An isoleucine on a β-strand lay at the heart of the binding site on the target, a DUF2325 domain-containing protein, with a helix on one side of it and a second helix beyond the strand. An 83-residue minibinder was varied against this surface, each round starting from the best design so far, the current lead. All structures and binding effects described here were computed, and none were measured.

Target sequence: MSVVIIGGNDRMISEYKQICKEYQCKAKVFTQMPGNLKGQIGNPDLLVLFTSTVSHKMINSALKEASKKNLSIARCHSASSTALKSILSDHFIVS

Starting binder sequence: MSERERKENLAIAFEKAIEKYEKEGKATYAPLSEVGVLIQKYRGRAELWLVYEDGVRVFEEPNSKEVIEKAKEVLRRVREELQ

The two are predicted to dock like this:
């Protein structure tokens, strides 16, 4: 399982990755616009968008790639560890 | 960007997003300038996202039919404000 996280707090990158690891997910975290987001996004199983912390440019690039690749897109206003756990629980834990 | 230009771009983005979603039935994002419209299904519900320079507004509806009806309703209101 793989997850791409767009946004969030720089100080929480390690925590985001550890939370994803607990859900058996590899995570890529982009808190700032990379030079080649299209190439670096890949084909994750889930794209998570923390809308309160992302620039318009990041949102547009992420949504454009996700739509083209038909990825699942979860959004959350809060960039907290609780918000991320809720998203992963809803998406990856059916039973 | 002026408020009128924002509304004009939003109307175009809605038109493109609705058309593509009705044809393809999958997540569709139509950006234009500093606005954009996303229509998708996520975990059994349908979502309409309005993407602005300063934020995102999300409407949730029970299914694809209802989210398209919502999108068309908002588009009609935007067009009326431009008249």

In the starting model, binder W49 rested against target L49, L63, I73 and R75, while binder Y29 lay along the helix carrying target N60, L63, K64 and S67. Binder Q40 and Y42 met the target strand around I73, and binder loops reached target H56, N70, D90 and H91.

## Round 1: Y42→I

Y42→I, on the binder's second strand, was predicted to weaken binding. The tyrosine had lain across target S72, I73 and A74, whereas the variant could not be placed reliably. A shorter, β-branched side chain may have been unable to reach that stretch of strand.

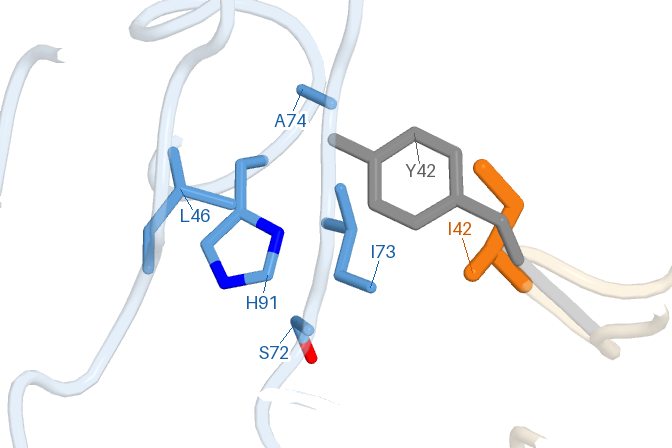
Y42→I laid onto the earlier design's pose, with the old side chain gray, the new one orange, and target residues including S72, I73 and A74 blue. The close-ups each come from a single predicted structure, whose polar contacts are dashed; the text goes by what most predictions agree on, which may be fewer bonds.

## Round 2: R43→Q/W49→I/V51→G

The R43→Q/W49→I/V51→G variant underperformed in silico. In the current lead, loop residue R43 hydrogen-bonded to the backbone of target D90, while on the third strand W49 covered the patch around target L63 and V51 touched target I59. No dependable pose emerged afterward. Loss of hydrophobic bulk was a plausible cause, though no single substitution could be blamed.

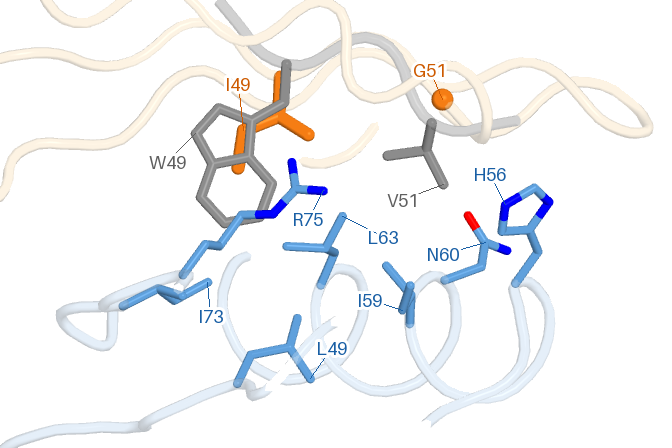
W49→I and V51→G, with target residues including L49, I59, L63, I73 and R75.

## Round 3: K26→Y/E34→L/V35→Y

K26→Y/E34→L/V35→Y brought a predicted loss. Binder K26 had leaned on target N70, and target H56 had formed a hydrogen bond with the backbone of binder E34 while only grazing binder V35. The variant's placement was uncertain. Trading charged loop residues for more hydrophobic ones may have suited these polar margins poorly, or the added bulk at position 35 may have interfered.

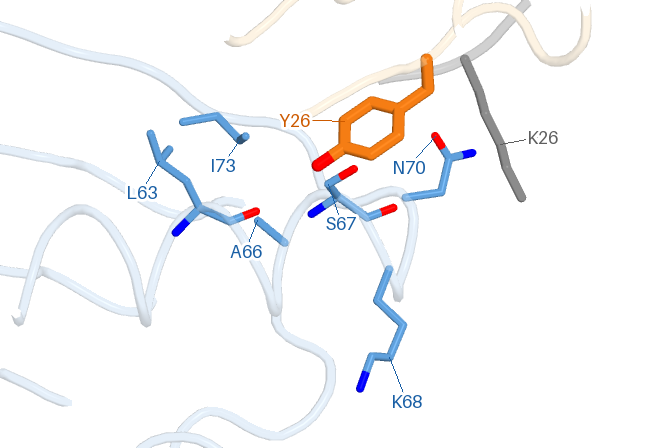
K26→Y laid onto the earlier design's pose, near target S67, K68 and N70.

## Round 4: Q40→M

Q40→M left predicted binding about the same and was not kept. On the binder's second strand, glutamine had both touched target I73 and hydrogen-bonded to its backbone, and methionine retained only the packing. Elsewhere, salt bridges appeared from binder R43 to target D90 and from binder E47 to target R75, while binder W49 lost touch with target I73, among other shifts. The glutamine's hydrogen bond thus seemed dispensable, or at least possible to offset.

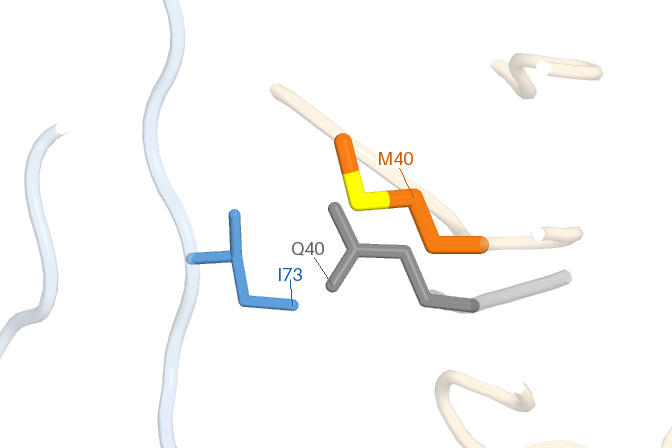
Q40→M beside target I73.

## Round 5: Y42→M

With Y42→M, the design roughly matched the current lead in silico and did not replace it. Methionine still reached target I73, although it gave up target S72 and A74. Set beside the isoleucine result, this suggested that a long, flexible side chain could stand in for the ring.

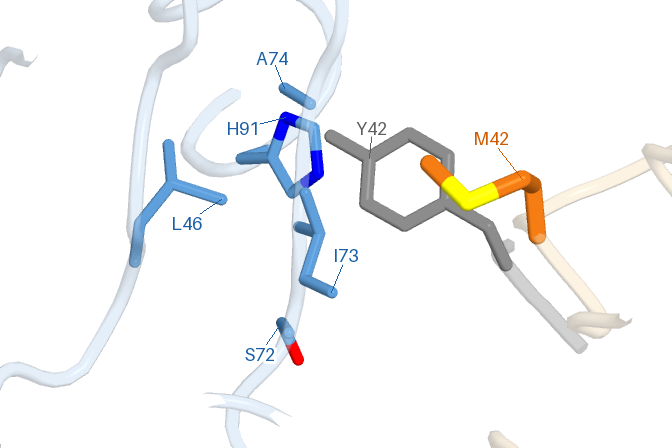
Y42→M, with target residues including S72, I73 and A74.

## Round 6: Y42→V

Y42→V was inferior by the score. No trustworthy pose showed what became of the tyrosine's contacts with target S72, I73 and A74. Valine and isoleucine both favor strands, yet both fared worse than methionine, so reach and shape probably mattered more here than strand preference.

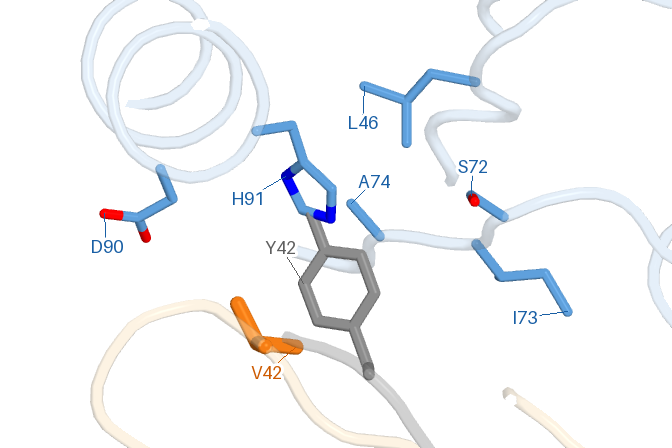
Y42→V, with target residues including S72, I73, A74 and H91.

## Round 7: Q40→E

Q40→E was predicted to diminish binding. The glutamine had hydrogen-bonded to the backbone of target I73, and the variant had no well-defined pose. Since methionine had lost the same bond harmlessly, charge was the likelier problem: a carboxylate is costly to remove from water and cannot donate a hydrogen bond to a backbone carbonyl.

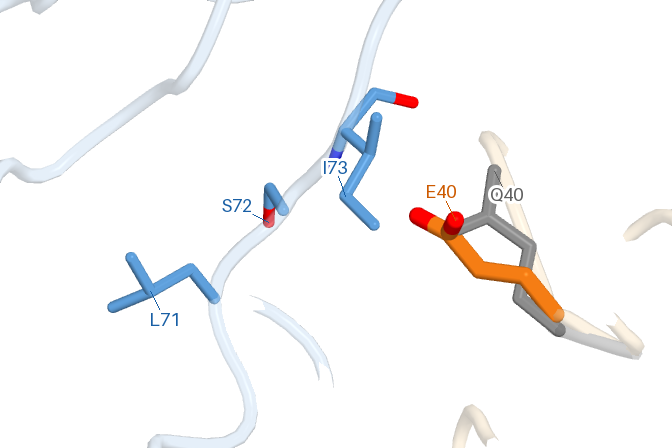
Q40→E laid onto the earlier design's pose, beside target L71, S72 and I73.

## Round 8: A27→E

The loop substitution A27→E underperformed in silico. Alanine's backbone had hydrogen-bonded to target S67, holding this binder loop close to the end of the helix. The new contacts could not be established, but a long, charged side chain may have been hard to accommodate so near the target.

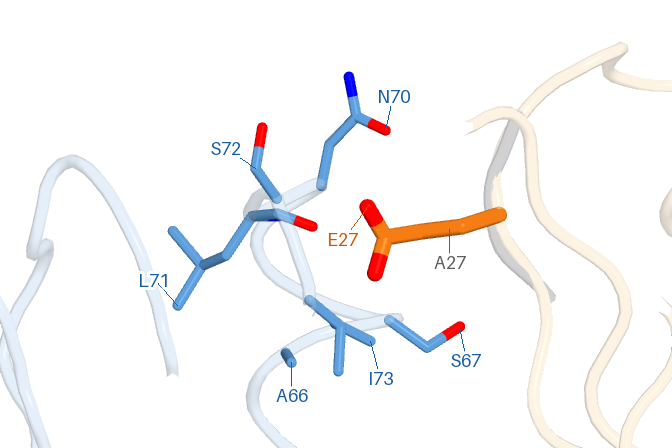
A27→E laid onto the earlier design's pose, near target A66, S67 and N70.

## Round 9: S33→D/Y42→K/V58→I

S33→D/Y42→K/V58→I was predicted to weaken binding. Beforehand, binder S33 had only brushed target H56 and N60, binder Y42 had covered the strand around target I73, and binder V58 had rested on target R75. The variant could not be positioned with confidence. A charge at the packing position 42 might have been unwelcome, but its effect could not be separated from the others.

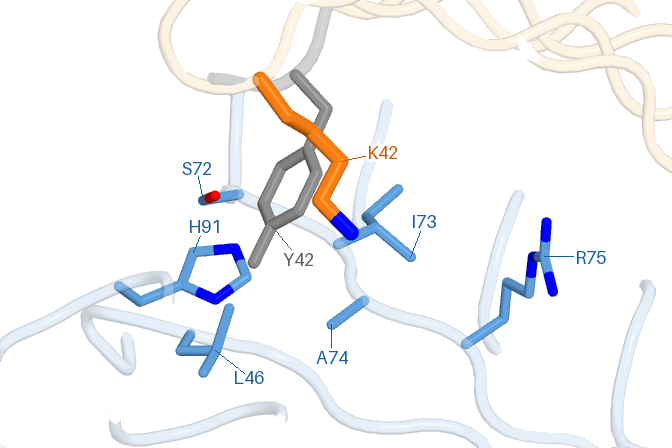
Y42→K, with target residues including S72, I73, A74 and R75.

## Round 10: K26→R/E34→S/E53→S

K26→R/E34→S/E53→S, all in binder loops, outperformed the starting design in silico and became the current lead. Arginine kept the contact with target N70 and added hydrogen bonds to the backbone of target S67 and K68. Binder position 34 lost its backbone hydrogen bond to target H56, which both new serines merely skimmed. Elsewhere, binder Y42 reached target H91, and binder R43 exchanged its bond to the backbone of target D90 for a salt bridge.

A guanidinium group suits the free carbonyls at a helix end, which may have helped. The removal of two negative charges could also have contributed.

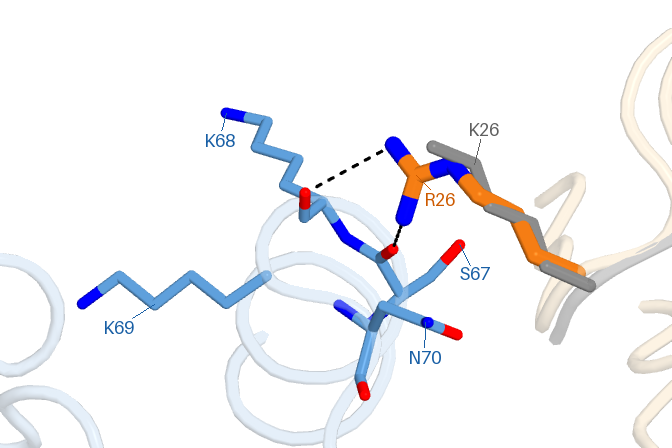
K26→R beside target S67, K68, K69 and N70.

## Round 11: R26→F/A27→D/L38→R

R26→F/A27→D/L38→R produced a large predicted loss. Binder R26 and A27 had hydrogen-bonded to the helix end around target S67, and binder L38, on the second strand, had touched target I73. With no reliable pose, chemistry offered several possible causes. Phenylalanine could not donate arginine's hydrogen bonds, aspartate put an acid where glutamate had already fared poorly, and arginine brought charge to a hydrophobic contact.

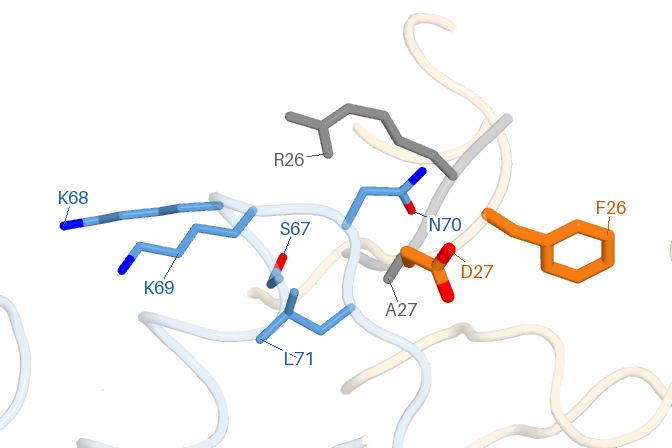
R26→F and A27→D laid onto the earlier design's pose, near target S67, K68 and N70.

## Round 12: R26→N/Y29→V/L38→P

R26→N/Y29→V/L38→P was far inferior by the score. Y29, on the binder's first strand, had hydrogen-bonded to target N60 and spread over target L63 and K64, a span that valine was unlikely to cover. Proline, lacking a backbone NH, may also have disrupted the second strand, and asparagine had less reach than arginine toward target N70. These remained inferences, as the variant found no settled placement.

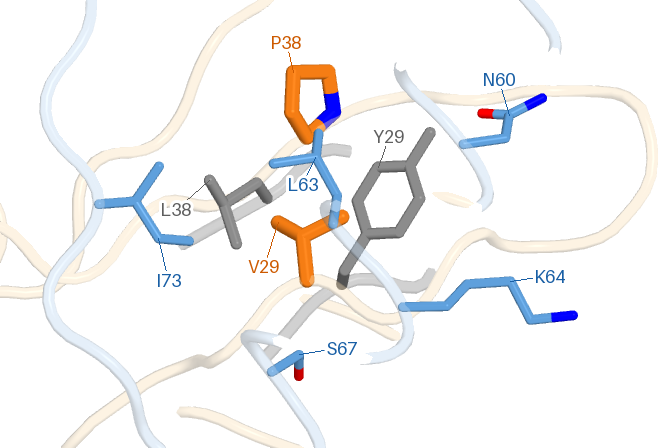
Y29→V and L38→P laid onto the earlier design's pose, with target N60, L63, K64, S67 and I73.

## Round 13: A27→V/E47→Q/E61→A

A27→V/E47→Q/E61→A was predicted to strengthen binding, and all three substitutions were carried forward. Valine preserved the backbone hydrogen bond to target S67 and added packing against target S67 and N70. Binder positions 47 and 61, on the third and fourth strands, made no lasting target contact before or after. Binder V56 gained a backbone hydrogen bond to target R75, binder L38 left target I73, and binder R43 returned from its salt bridge to the backbone of target D90.

Valine's snugger fit was the most visible explanation, but an indirect benefit from removing two acids could not be excluded.

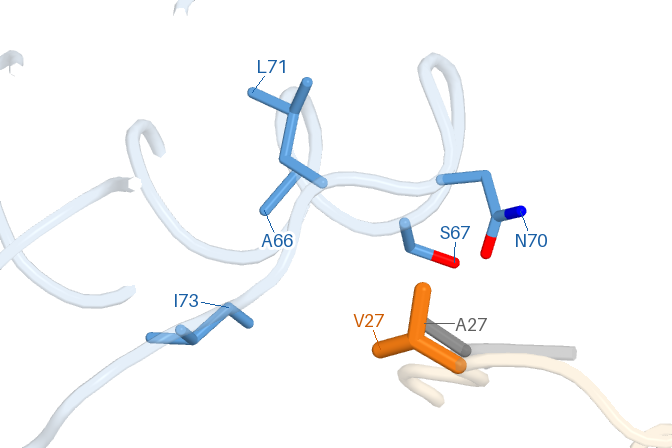
A27→V, with target residues including A66, S67 and N70.

## Round 14: R26→K/V27→A/S53→E

R26→K/V27→A/S53→E restored three starting residues and underperformed the current lead in silico. Binder R26, by then resting on target N70 without its earlier hydrogen bonds, gave way to a lysine that hardly reached it. Alanine still touched target S67 but lost the backbone hydrogen bond and the contact with target N70, while the glutamate moved against target H56. Hydrogen bonds from binder Y29 to target S67 and from binder Y42 to target H91 also vanished. The pattern suggested a looser hold on the helix end.

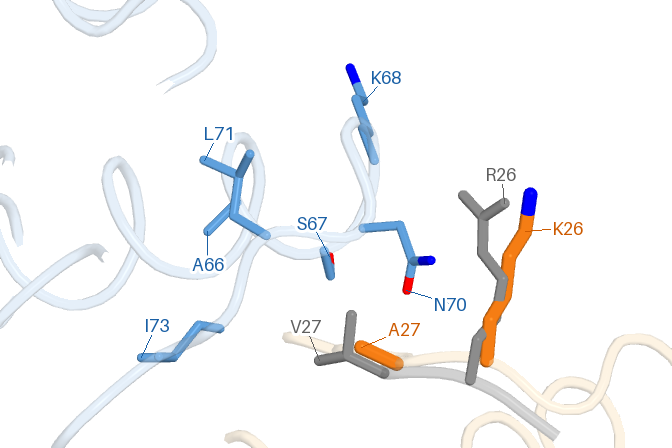
V27→A and R26→K, with target residues including S67, K68 and N70.

## Round 15: S33→G

S33→G gave a predicted gain, and the variant became the current lead. Serine had made only glancing contact with target H56 and N60, and glycine just grazed target H56, so the contacts did not explain the result. Glycine may have let this binder loop adopt a less strained backbone conformation.

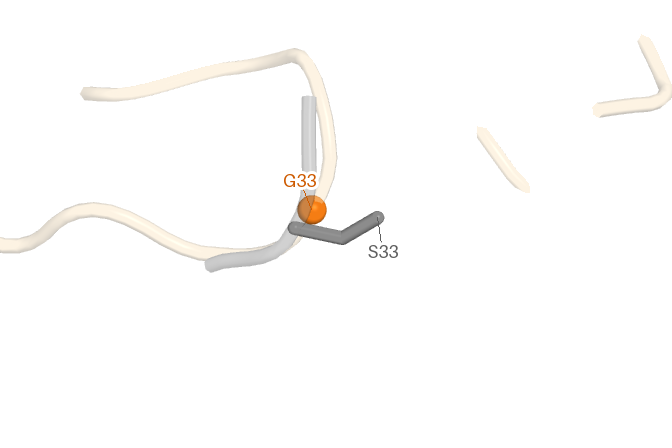
S33→G, with no target residue near enough to be drawn.

## Round 16: R26→S/Y42→F/Y52→R

R26→S/Y42→F/Y52→R was predicted to diminish binding sharply. In the current lead, Y42 lay against target I73, A74 and H91 and hydrogen-bonded to that histidine. Binder R26 touched target N70, and the backbone of binder Y52, on the third strand, bonded to target H56. The variant's pose was unresolved. Phenylalanine lacked the tyrosine hydroxyl, but methionine had been tolerated in an earlier design, so the other two substitutions may have mattered as much or more.

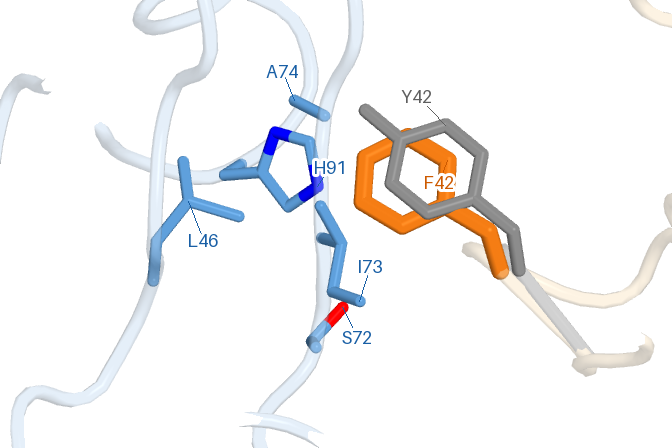
Y42→F laid onto the earlier design's pose, near target I73, A74 and H91.

## Round 17: L38→F/Q40→T/W49→A

L38→F/Q40→T/W49→A underperformed by a wide margin in silico. Binder L38 had touched target L63, binder Q40 had bonded to the backbone of target I73, and binder W49 had spanned target L49, L63, I73 and R75. No credible pose remained. Removing the indole probably hollowed out the center of the interface, although W49 was never changed alone.

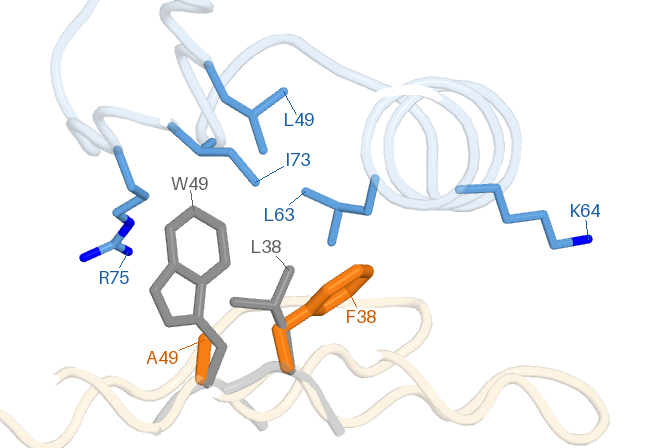
L38→F and W49→A laid onto the earlier design's pose, with target L49, L63, K64, I73 and R75.

## The resulting design

The best design came from round 15 and was far superior to the start by the score. It carried K26→R/A27→V/S33→G/E34→S/E47→Q/E53→S/E61→A, and its interface was predicted with confidence.

Final binder sequence: MSERERKENLAIAFEKAIEKYEKEGRVTYAPLGSVGVLIQKYRGRAQLWLVYSDGVRVFEAPNSKEVIEKAKEVLRRVREELQ

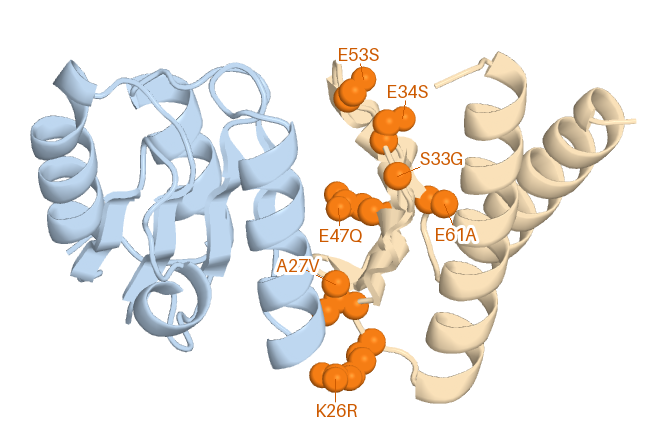
The whole final complex, with the target pale blue, the binder pale orange, and side chains that differ from the start as orange spheres.

## What the predictions favored

The favored interface rested on binder aromatics: W49 over target L49, L63, I73 and R75, Y29 along the target helix, and Y42 against target I73, A74 and H91. The case for W49 and Y29 came from their contacts and from combined substitutions. Single substitutions indicated that binder position 42 needed reach, as tyrosine or methionine provided, and that position 40 suited an uncharged glutamine or methionine. Binder L38, V56 and V58 supplied surrounding packing, and binder R43 met target D90 and H91.

In the binder's loops, the predictions favored arginine at 26 with valine at 27, facing target S67 and N70, and glycine at 33. They disfavored isoleucine or valine at 42 and glutamate at 27 or 40, along with combinations that shrank Y29 or W49 or put arginine or proline at 38.